# An antibody Fv against the ribonuclease P protein

The binder covers a mixed surface on the protein component of ribonuclease P from Pseudomonadota: a helix with exposed hydrophobic side chains, bordered by strands and loops rich in polar and charged residues. All structures and binding outcomes described here are computed predictions, not measurements.

Target sequence: MKVSSLKGNAKFDSIFISNDYQIQAGPFKILLKKNRTNDLSLGLIIPKKKIALASNRNFVKRRVREIIRNEKFLGHDIIFLVKQKIKDFDKTKVKNHINNLKRKLESISNATQSNQ

Starting antibody Fv: VH: EVQLQESGPSLVKPSQTLSLTCSVTGDSITSNVWSWIRKFPGNKLEYMGYIFLDGRSNYHPSLKSRISITRDTSKNQYYLQLNSVTTEDTATYYCASANGSVWGAGTTVTVSS VL: DIVLTQSPATLSVTPGDSVSLSCRASQSVSNYLHWYQQKSHESPRLLIKYVSQSLSGIPSRFSGSGSGTDFTLSINSVETEDFGMYFCQQTKDLPLTFGGGTKLEIK

Here is the predicted structure of the unmutated complex.
């Protein structure tokens, strides 16, 4: 299953302005918006000022791509962002936050559109 | 709780620059999209523009030649500058999250000689 | 620009009446249509997002419907606190635009 890269300022802006769901765990946030296709797209906002080391940014990128590579998320545009600076990067703690996002995403994909 | 508060002058002379500040508490300015909206006499609302997480701004086409939306991440503030104002710029100015979930109280600006 | 036309401009009603406010778009906005309330001396308040999704804390007497270009905000049994301005907004295309508003006032 292919996860496309979300591209273009207009697409990022659109998802922030009009998304269907927002979830967060620790310093991380996901925005999720239905598209009108069967595609899955991911945009990553992981600033150097919030995660300084490139190896740590890449660790986060890999974990996020793993949790969203799921047929349940087909038909969505997803933005992942680091909303708060991580002072002491702890891979176990970061992994736990990302796993919490995974659980919240799966809950949304199953049910919550009708409850809003 | 996210809160927004506008500040700036209530009176500006024609041809001058209108400058407003929005102070944001309860959220980081770099983790959301923030906007300026104004309400004219007669209750017309205009979405003036926004500033994105990375500092890029987008403006209403009718204002593009004279508007600037900027920020200072160290103060957690974002700003409106509107150049060359006329009496037609008299309005109540609001800062708001771009999705409309949070608004400031608004500040009324009169453009008069 | 996508123009949103709200009608009527003014509704004069007695508390307990049920009303419908119209918003028409100059082109399809899909479901990216939202409703705001603004009472005197207050900031706008988001009531309904995406046509029909009520925000937390919004009374159940408010409901939204429609699709594409024609949208309706319904208020069943208007209460005295409901008087004020109502605006629709589209977020389908830039620039983001608001309707001209409907004033709900006491008869």
């Amino acid at each position: 299953m292919k996860v496309s890269s979300l591209k273009g300022n207009a697409k990022f802006d659109s998802i922030f302005i009009s998304n269907d769901y927002q979830i967060q765990a620790g310093p991380f946030k996901i925005l999720l918006k239905k598209n009108r296709t069967n595609d899955l797209s991911l945009g990553l906002i992981i600033p150097k000022k919030k995660i300084a080391l490139a190896s740590n940014r890449n660790f986060v990128k890999r974990r996020v791509r793993e949790i969203i590579r799921n047929e349940k998320f087909l038909g969505h545009d997803i933005i992942f962002l680091v909303k708060q600076k991580i002072k002491d990067f702890d891979k176990t703690k970061v992994k736990n936050h990302i796993n919490n996002l995974k659980r919240k995403l799966e809950s949304i994909s199953n049910a919550t559109q009708s409850n809003q | 709780e996210v809160q927004l508060q506008e500040s700036g002058p209530s009176l500006v002379k024609p041809s001058q620059t209108l400058s407003l500040t929005c102070s944001v508490t309860g959220d980081s300015i770099t983790s959301n999209v923030w906007s300026w909206i104004r309400k004219f006499p007669g209750n017309k609302l205009e979405y003036m523009g926004y500033i994105f997480l990375d500092g890029r701004s987008n403006y209403h086409p009718s204002l593009k030649s004279r508007i600037s939306i900027t920020r200072d991440t160290s103060k957690n503030q974002y700003y409106l500058q509107l150049n060359s104002v006329t009496t037609e710029d008299t309005a109540t100015y609001y800062c708001a999250s771009a999705n409309g979930s949070v608004w400031g109280a608004g500040t009324t600006v009169t453009v008069s000689s | 620009d996508i123009v949103l036309t709200q009608s009527p401009a003014t509704l004069s009603v007695t508390p307990g009446d049920s009303v419908s406010l119209s918003c028409r778009a100059s082109q399809s906005v899909s479901n990216y249509l939202h409703w705001y309330q603004q009472k005197s001396h207050e900031s706008p308040r988001l009531l309904i997002k995406y046509v029909s999704q009520s925000l937390s804390g919004i009374p159940s007497r408010f409901s939204g419907s429609g699709s594409g270009t024609d949208f309706t905000l319904s208020i069943n049994s208007v209460e005295t606190e409901d008087f004020g301005m109502y605006f629709c907004q589209q977020t389908k295309d830039l620039p983001l635009t608001f309707g001209g508003g409907t004033k709900l006032e006491i008869k």

Numbering runs sequentially along each chain. At the start, heavy-chain CDR-H1 and CDR-H2 meet the target helix at F12, D13, F16 and I17, while the light chain reaches I17 and the loop beyond. This design is the first lead, and each variant is built on the current lead.

## Light-chain Q53->E

Light-chain Q53, in CDR-L2, has no lasting contact with the target. For the Q53->E variant, the predicted strength of binding shrinks sharply. The glutamate finds no partner either, yet the antibody shifts: heavy-chain Y50 loses target D13, and heavy-chain F52 trades target F12 for I17. Local contacts do not explain the shift.

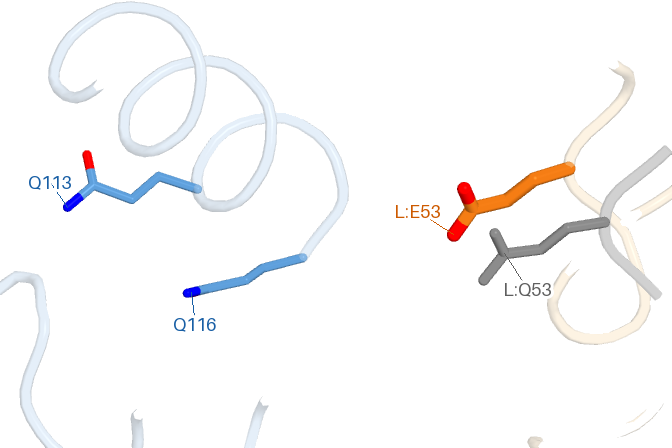
Light-chain Q53->E with target Q113 and Q116; close-ups show the old side chain in gray, the new one in orange and target residues in blue. In every panel, a dashed line is a polar contact in that particular model; the description keeps to bonds found in a majority of the models.

## Heavy-chain F52->W / light-chain Q53->Y

Heavy-chain F52, in CDR-H2, rests against target F12, D13 and F16, whereas light-chain Q53 has no steady partner. In the model, F52->W/Q53->Y makes for a much worse binder. No reliable binding arrangement emerges, and this variant alone cannot show which mutation is responsible.

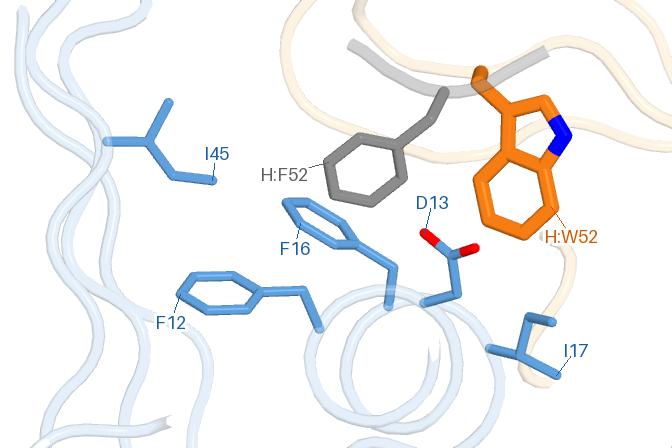
Heavy-chain F52->W with target F12, D13, F16, I17 and I45.

## Light-chain V51->A

Light-chain V51, in CDR-L2, does not steadily touch the target. V51->A is predicted to leave binding essentially unchanged. Alanine makes no contact either, so trimming this side chain appears to cost the interface nothing. The lead stays the same.

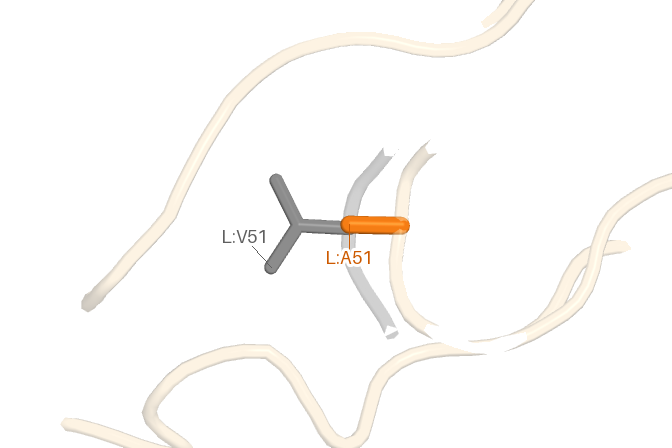
Light-chain V51->A, with no target residue near enough to draw.

## Heavy-chain F52->W

Here the phenylalanine lying against target F12, D13 and F16 is replaced on its own. One would expect the F52->W variant to bind far more weakly than the current lead. Again the complex cannot be placed with confidence, so tryptophan suffices for the loss. Its larger ring probably overfills a space suited to phenylalanine.

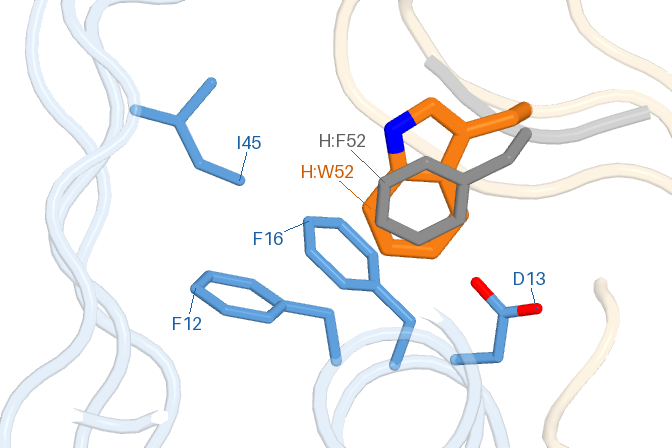
Heavy-chain F52->W with target F12, D13, F16 and I45.

## Light-chain S30->N/Y50->R

Light-chain S30, in CDR-L1, has no steady contact. Light-chain Y50, in CDR-L2, lies against target S18 and N19 and hydrogen-bonds to the N19 backbone. For the S30->N/Y50->R variant, computed binding strength grows greatly, and it becomes the current lead.

The asparagine hydrogen-bonds to target R36, and the arginine reaches target D20 to form a salt bridge. Both engage charged residues at the edge of the site, and either could contribute.

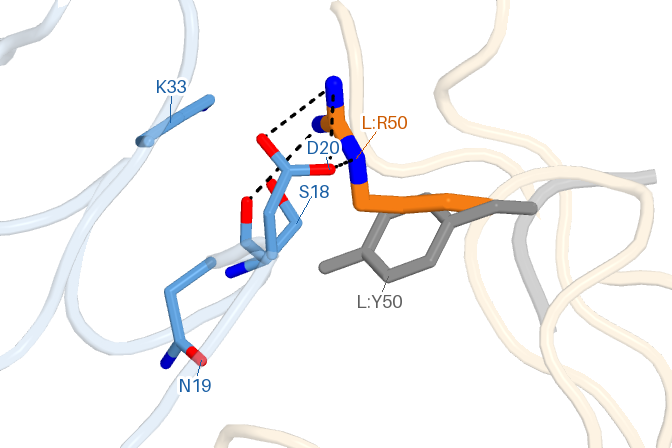
Light-chain Y50->R with target S18, N19, D20 and K33.

## Light-chain R50->Y

This mutation removes the arginine paired with target D20 while keeping light-chain N30. R50->Y makes for a worse binder in the prediction, so arginine stays. Tyrosine recovers its contacts with target S18 and N19 but cannot supply a salt bridge. With this position isolated, charge pairing appears more valuable than aromatic packing.

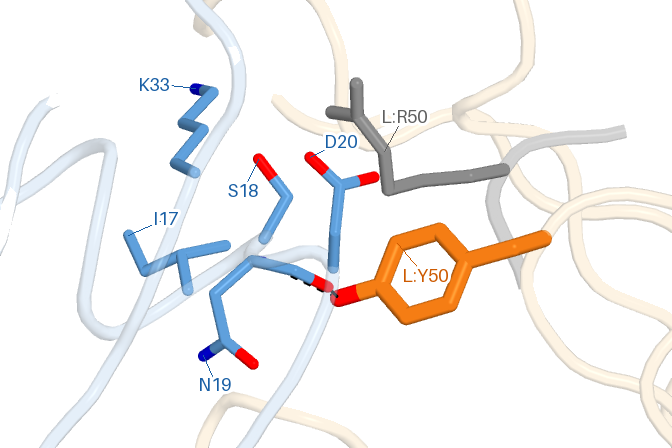
Light-chain R50->Y with target I17, S18, N19, D20 and K33.

## Heavy-chain S28->E

Heavy-chain S28, in CDR-H1, only grazes target K50 and K83. Against the current lead, S28->E is predicted to leave affinity about the same, and it is not kept. Glutamate does form a salt bridge with target K50, but an exposed ion pair may barely repay the cost of displacing water and restraining two flexible side chains.

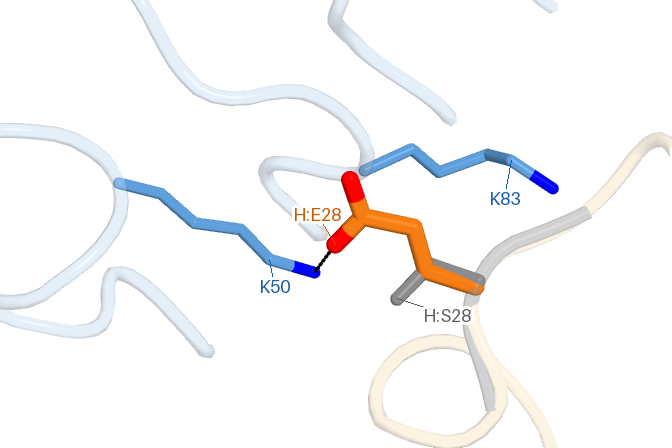
Heavy-chain S28->E with target K50 and K83.

## Heavy-chain V33->Y

Heavy-chain V33, in CDR-H1, sits against target F16. One would expect the V33->Y variant to bind much more weakly. Tyrosine touches F16 and hydrogen-bonds to target D13, but heavy-chain Y50 loses its own hold on D13. Heavy-chain D27 also switches from target K83 to K29. The large ring seems to displace established contacts to make room for its own.

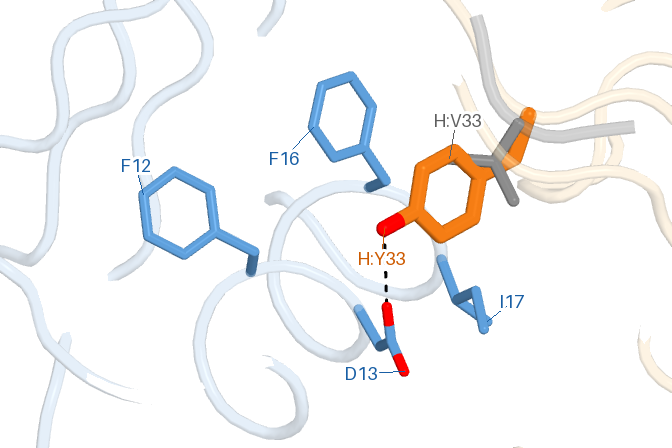
Heavy-chain V33->Y with target F12, D13, F16 and I17.

## Heavy-chain S31->N

Heavy-chain S31, in CDR-H1, leans on target K83. For the S31->N variant, predicted binding strength grows, making it the current lead.

Asparagine keeps that contact and adds hydrogen bonds to target K50 and the K83 backbone. Its amide can both donate and accept, which probably suits it to linking these loop positions. The gain comes although heavy-chain D27 loses its salt bridge to K83 and light-chain N30 exchanges its hydrogen bond to target R36 for simple packing.

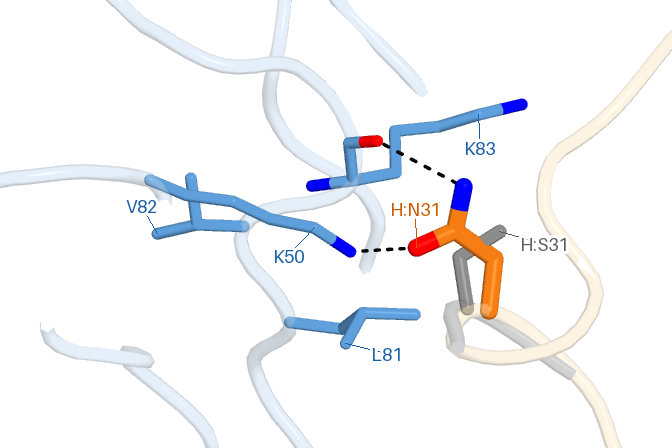
Heavy-chain S31->N with target K50, L81, V82 and K83.

## Heavy-chain R56->D / light-chain R50->Y

Heavy-chain R56, in CDR-H2, hydrogen-bonds to target N9 and pairs with D13. Light-chain R50 pairs with target D20 and bonds to the S18 backbone, close to the like charge of K33. R56->D/R50->Y makes for a far worse modelled binder, with no dependable placement. Both arginines are gone, and the new aspartate would probably repel D13. R50->Y already carried a penalty, so the aspartate's share is uncertain.

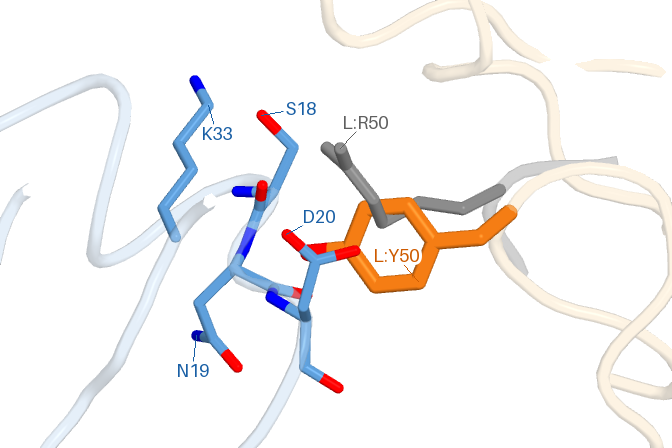
Light-chain R50->Y, laid onto the earlier design's pose, with target S18, N19, D20 and K33.

## Heavy-chain D27->Y/A98->W

Heavy-chain D27, in CDR-H1, now just brushes target K83, and heavy-chain A98, in CDR-H3, brushes target I17. D27->Y/A98->W is predicted to leave the antibody a much poorer binder than the current lead. The model finds no convincing complex. Two bulky rings may crowd the interface, but their effects cannot be separated.

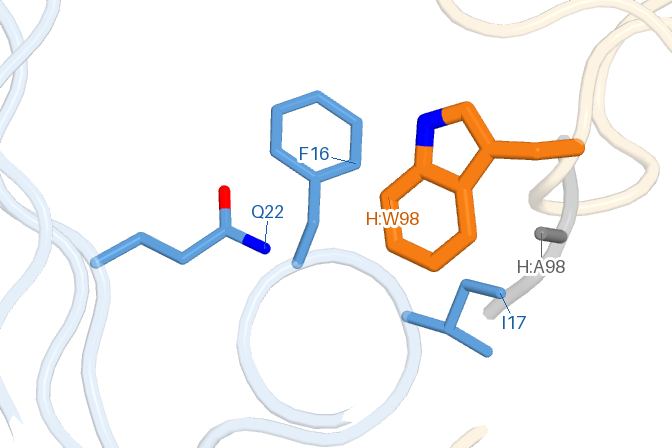
Heavy-chain A98->W with target F16, I17 and Q22.

## Light-chain Y32->D/R50->K

Light-chain Y32, in CDR-L1, lies against target S18 and K33, while light-chain R50 binds target D20 and the S18 backbone. One would expect the Y32->D/R50->K variant to bind more tightly, and it becomes the current lead.

Aspartate hydrogen-bonds to S18 and forms a salt bridge with K33. Lysine preserves the bonds to D20 and S18 and remains near K33, a repulsion the aspartate may offset. Light-chain T91 also gains a hydrogen bond to S18, and heavy-chain D27 regains its bridge to target K83. Better charge matching is a plausible reason, though neither mutation is tested alone.

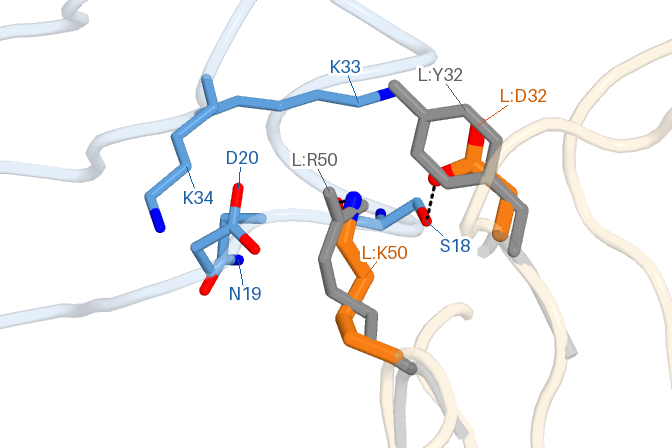
Light-chain Y32->D and R50->K with target S18, N19, D20, K33 and K34.

## Light-chain K49->R

Light-chain K49, a framework residue, makes only glancing contact with target N19 and D20. For the K49->R variant, the computed strength of binding persists, and lysine is retained. Arginine hydrogen-bonds to the N19 backbone, and light-chain Q53 to the D20 backbone. These bonds may simply replace ones made with water.

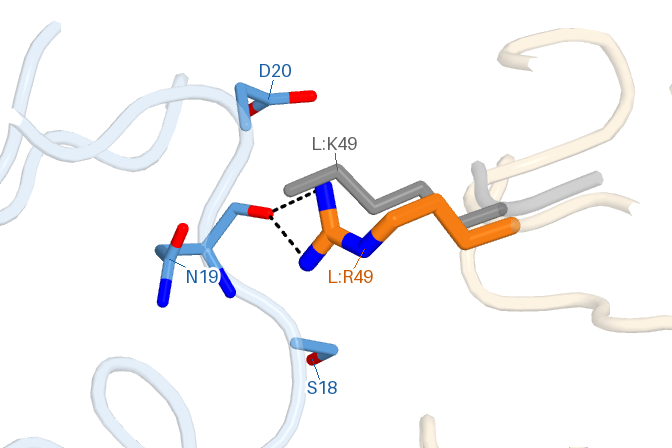
Light-chain K49->R with target S18, N19 and D20.

## Heavy-chain D27->E

Heavy-chain D27 forms a salt bridge with target K83 in the current lead. D27->E makes for a practically unchanged binder in the model and is not adopted. The longer glutamate holds no steady contact, which suggests that this bridge contributes little.

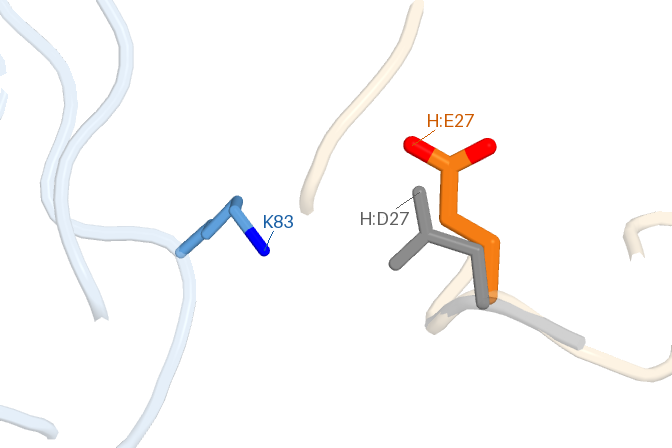
Heavy-chain D27->E with target K83.

## Heavy-chain Y50->W/R56->N

Heavy-chain Y50, in CDR-H2, hydrogen-bonds to target D13 and touches I17, while heavy-chain R56 engages target N9 and D13. Y50->W/R56->N is predicted to leave the antibody a poorer binder than the current lead.

Tryptophan reproduces the tyrosine's contacts, but asparagine scarcely reaches N9 and forfeits the salt bridge. Heavy-chain N58 picks up a hydrogen bond to D13. The missing charge is the likelier cause, although the tryptophan cannot be ruled out.

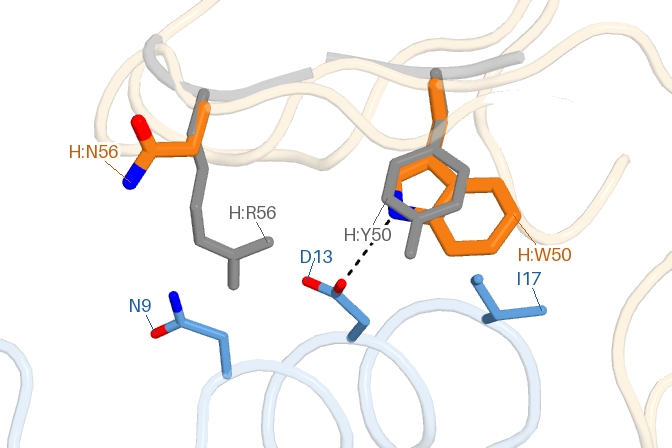
Heavy-chain Y50->W and R56->N with target N9, D13 and I17.

## Heavy-chain D27->L/V33->W

Heavy-chain D27 pairs with target K83, and heavy-chain V33 touches target F16. One would expect the D27->L/V33->W variant to bind far more weakly. Leucine finds no partner. Tryptophan spreads over target D13, F16 and I17, while heavy-chain F52 loses target F12 and D13, and heavy-chain L53 loses target I45. Neither mutation is isolated, but the resemblance to V33->Y suggests crowding at position 33.

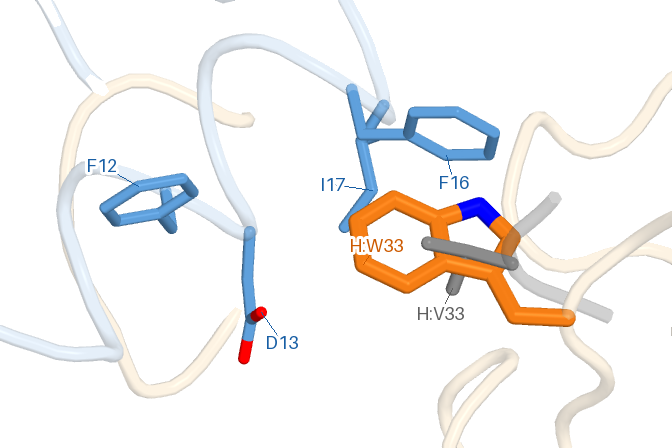
Heavy-chain V33->W with target F12, D13, F16 and I17.

## The resulting design

The best design overall carries heavy-chain S31->N and light-chain S30->N/Y32->D/Y50->K. It is predicted to bind far better than the starting antibody, with a confidently modelled interface.

Final antibody Fv: VH: EVQLQESGPSLVKPSQTLSLTCSVTGDSITNNVWSWIRKFPGNKLEYMGYIFLDGRSNYHPSLKSRISITRDTSKNQYYLQLNSVTTEDTATYYCASANGSVWGAGTTVTVSS VL: DIVLTQSPATLSVTPGDSVSLSCRASQSVNNDLHWYQQKSHESPRLLIKKVSQSLSGIPSRFSGSGSGTDFTLSINSVETEDFGMYFCQQTKDLPLTFGGGTKLEIK

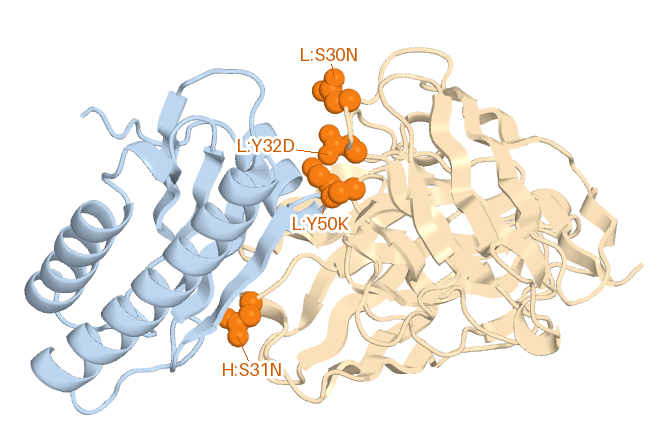
The whole final complex, with the target in pale blue, the binder in pale orange and side chains that differ from the start as orange spheres.

## What this target wants from a binder

The predictions favor a closely fitted hydrophobic center. Heavy-chain V33, F52 and L53 cover target F16 and its neighbors, while heavy-chain Y50 and light-chain T91 and L96 meet target I17. A compact side chain suits heavy-chain position 33, and phenylalanine suits position 52.

Around that center, they favor complementary polar groups: heavy-chain R56 and Y50 for target D13, a positive residue at light-chain 50 for target D20, and an amide at heavy-chain 31 for target K50 and the K83 backbone. Light-chain D32 facing target K33, and light-chain N30 facing target R36, belong to favorable pairs of mutations but lack separate tests.

The models argue against larger rings at heavy-chain 33 and 52, the paired aromatics at heavy-chain 27 and 98, and glutamate at light-chain 53. Extra salt bridges or hydrogen bonds at the rim do not reliably raise predicted affinity, and new contacts are a poor trade when they disturb the fit against the helix.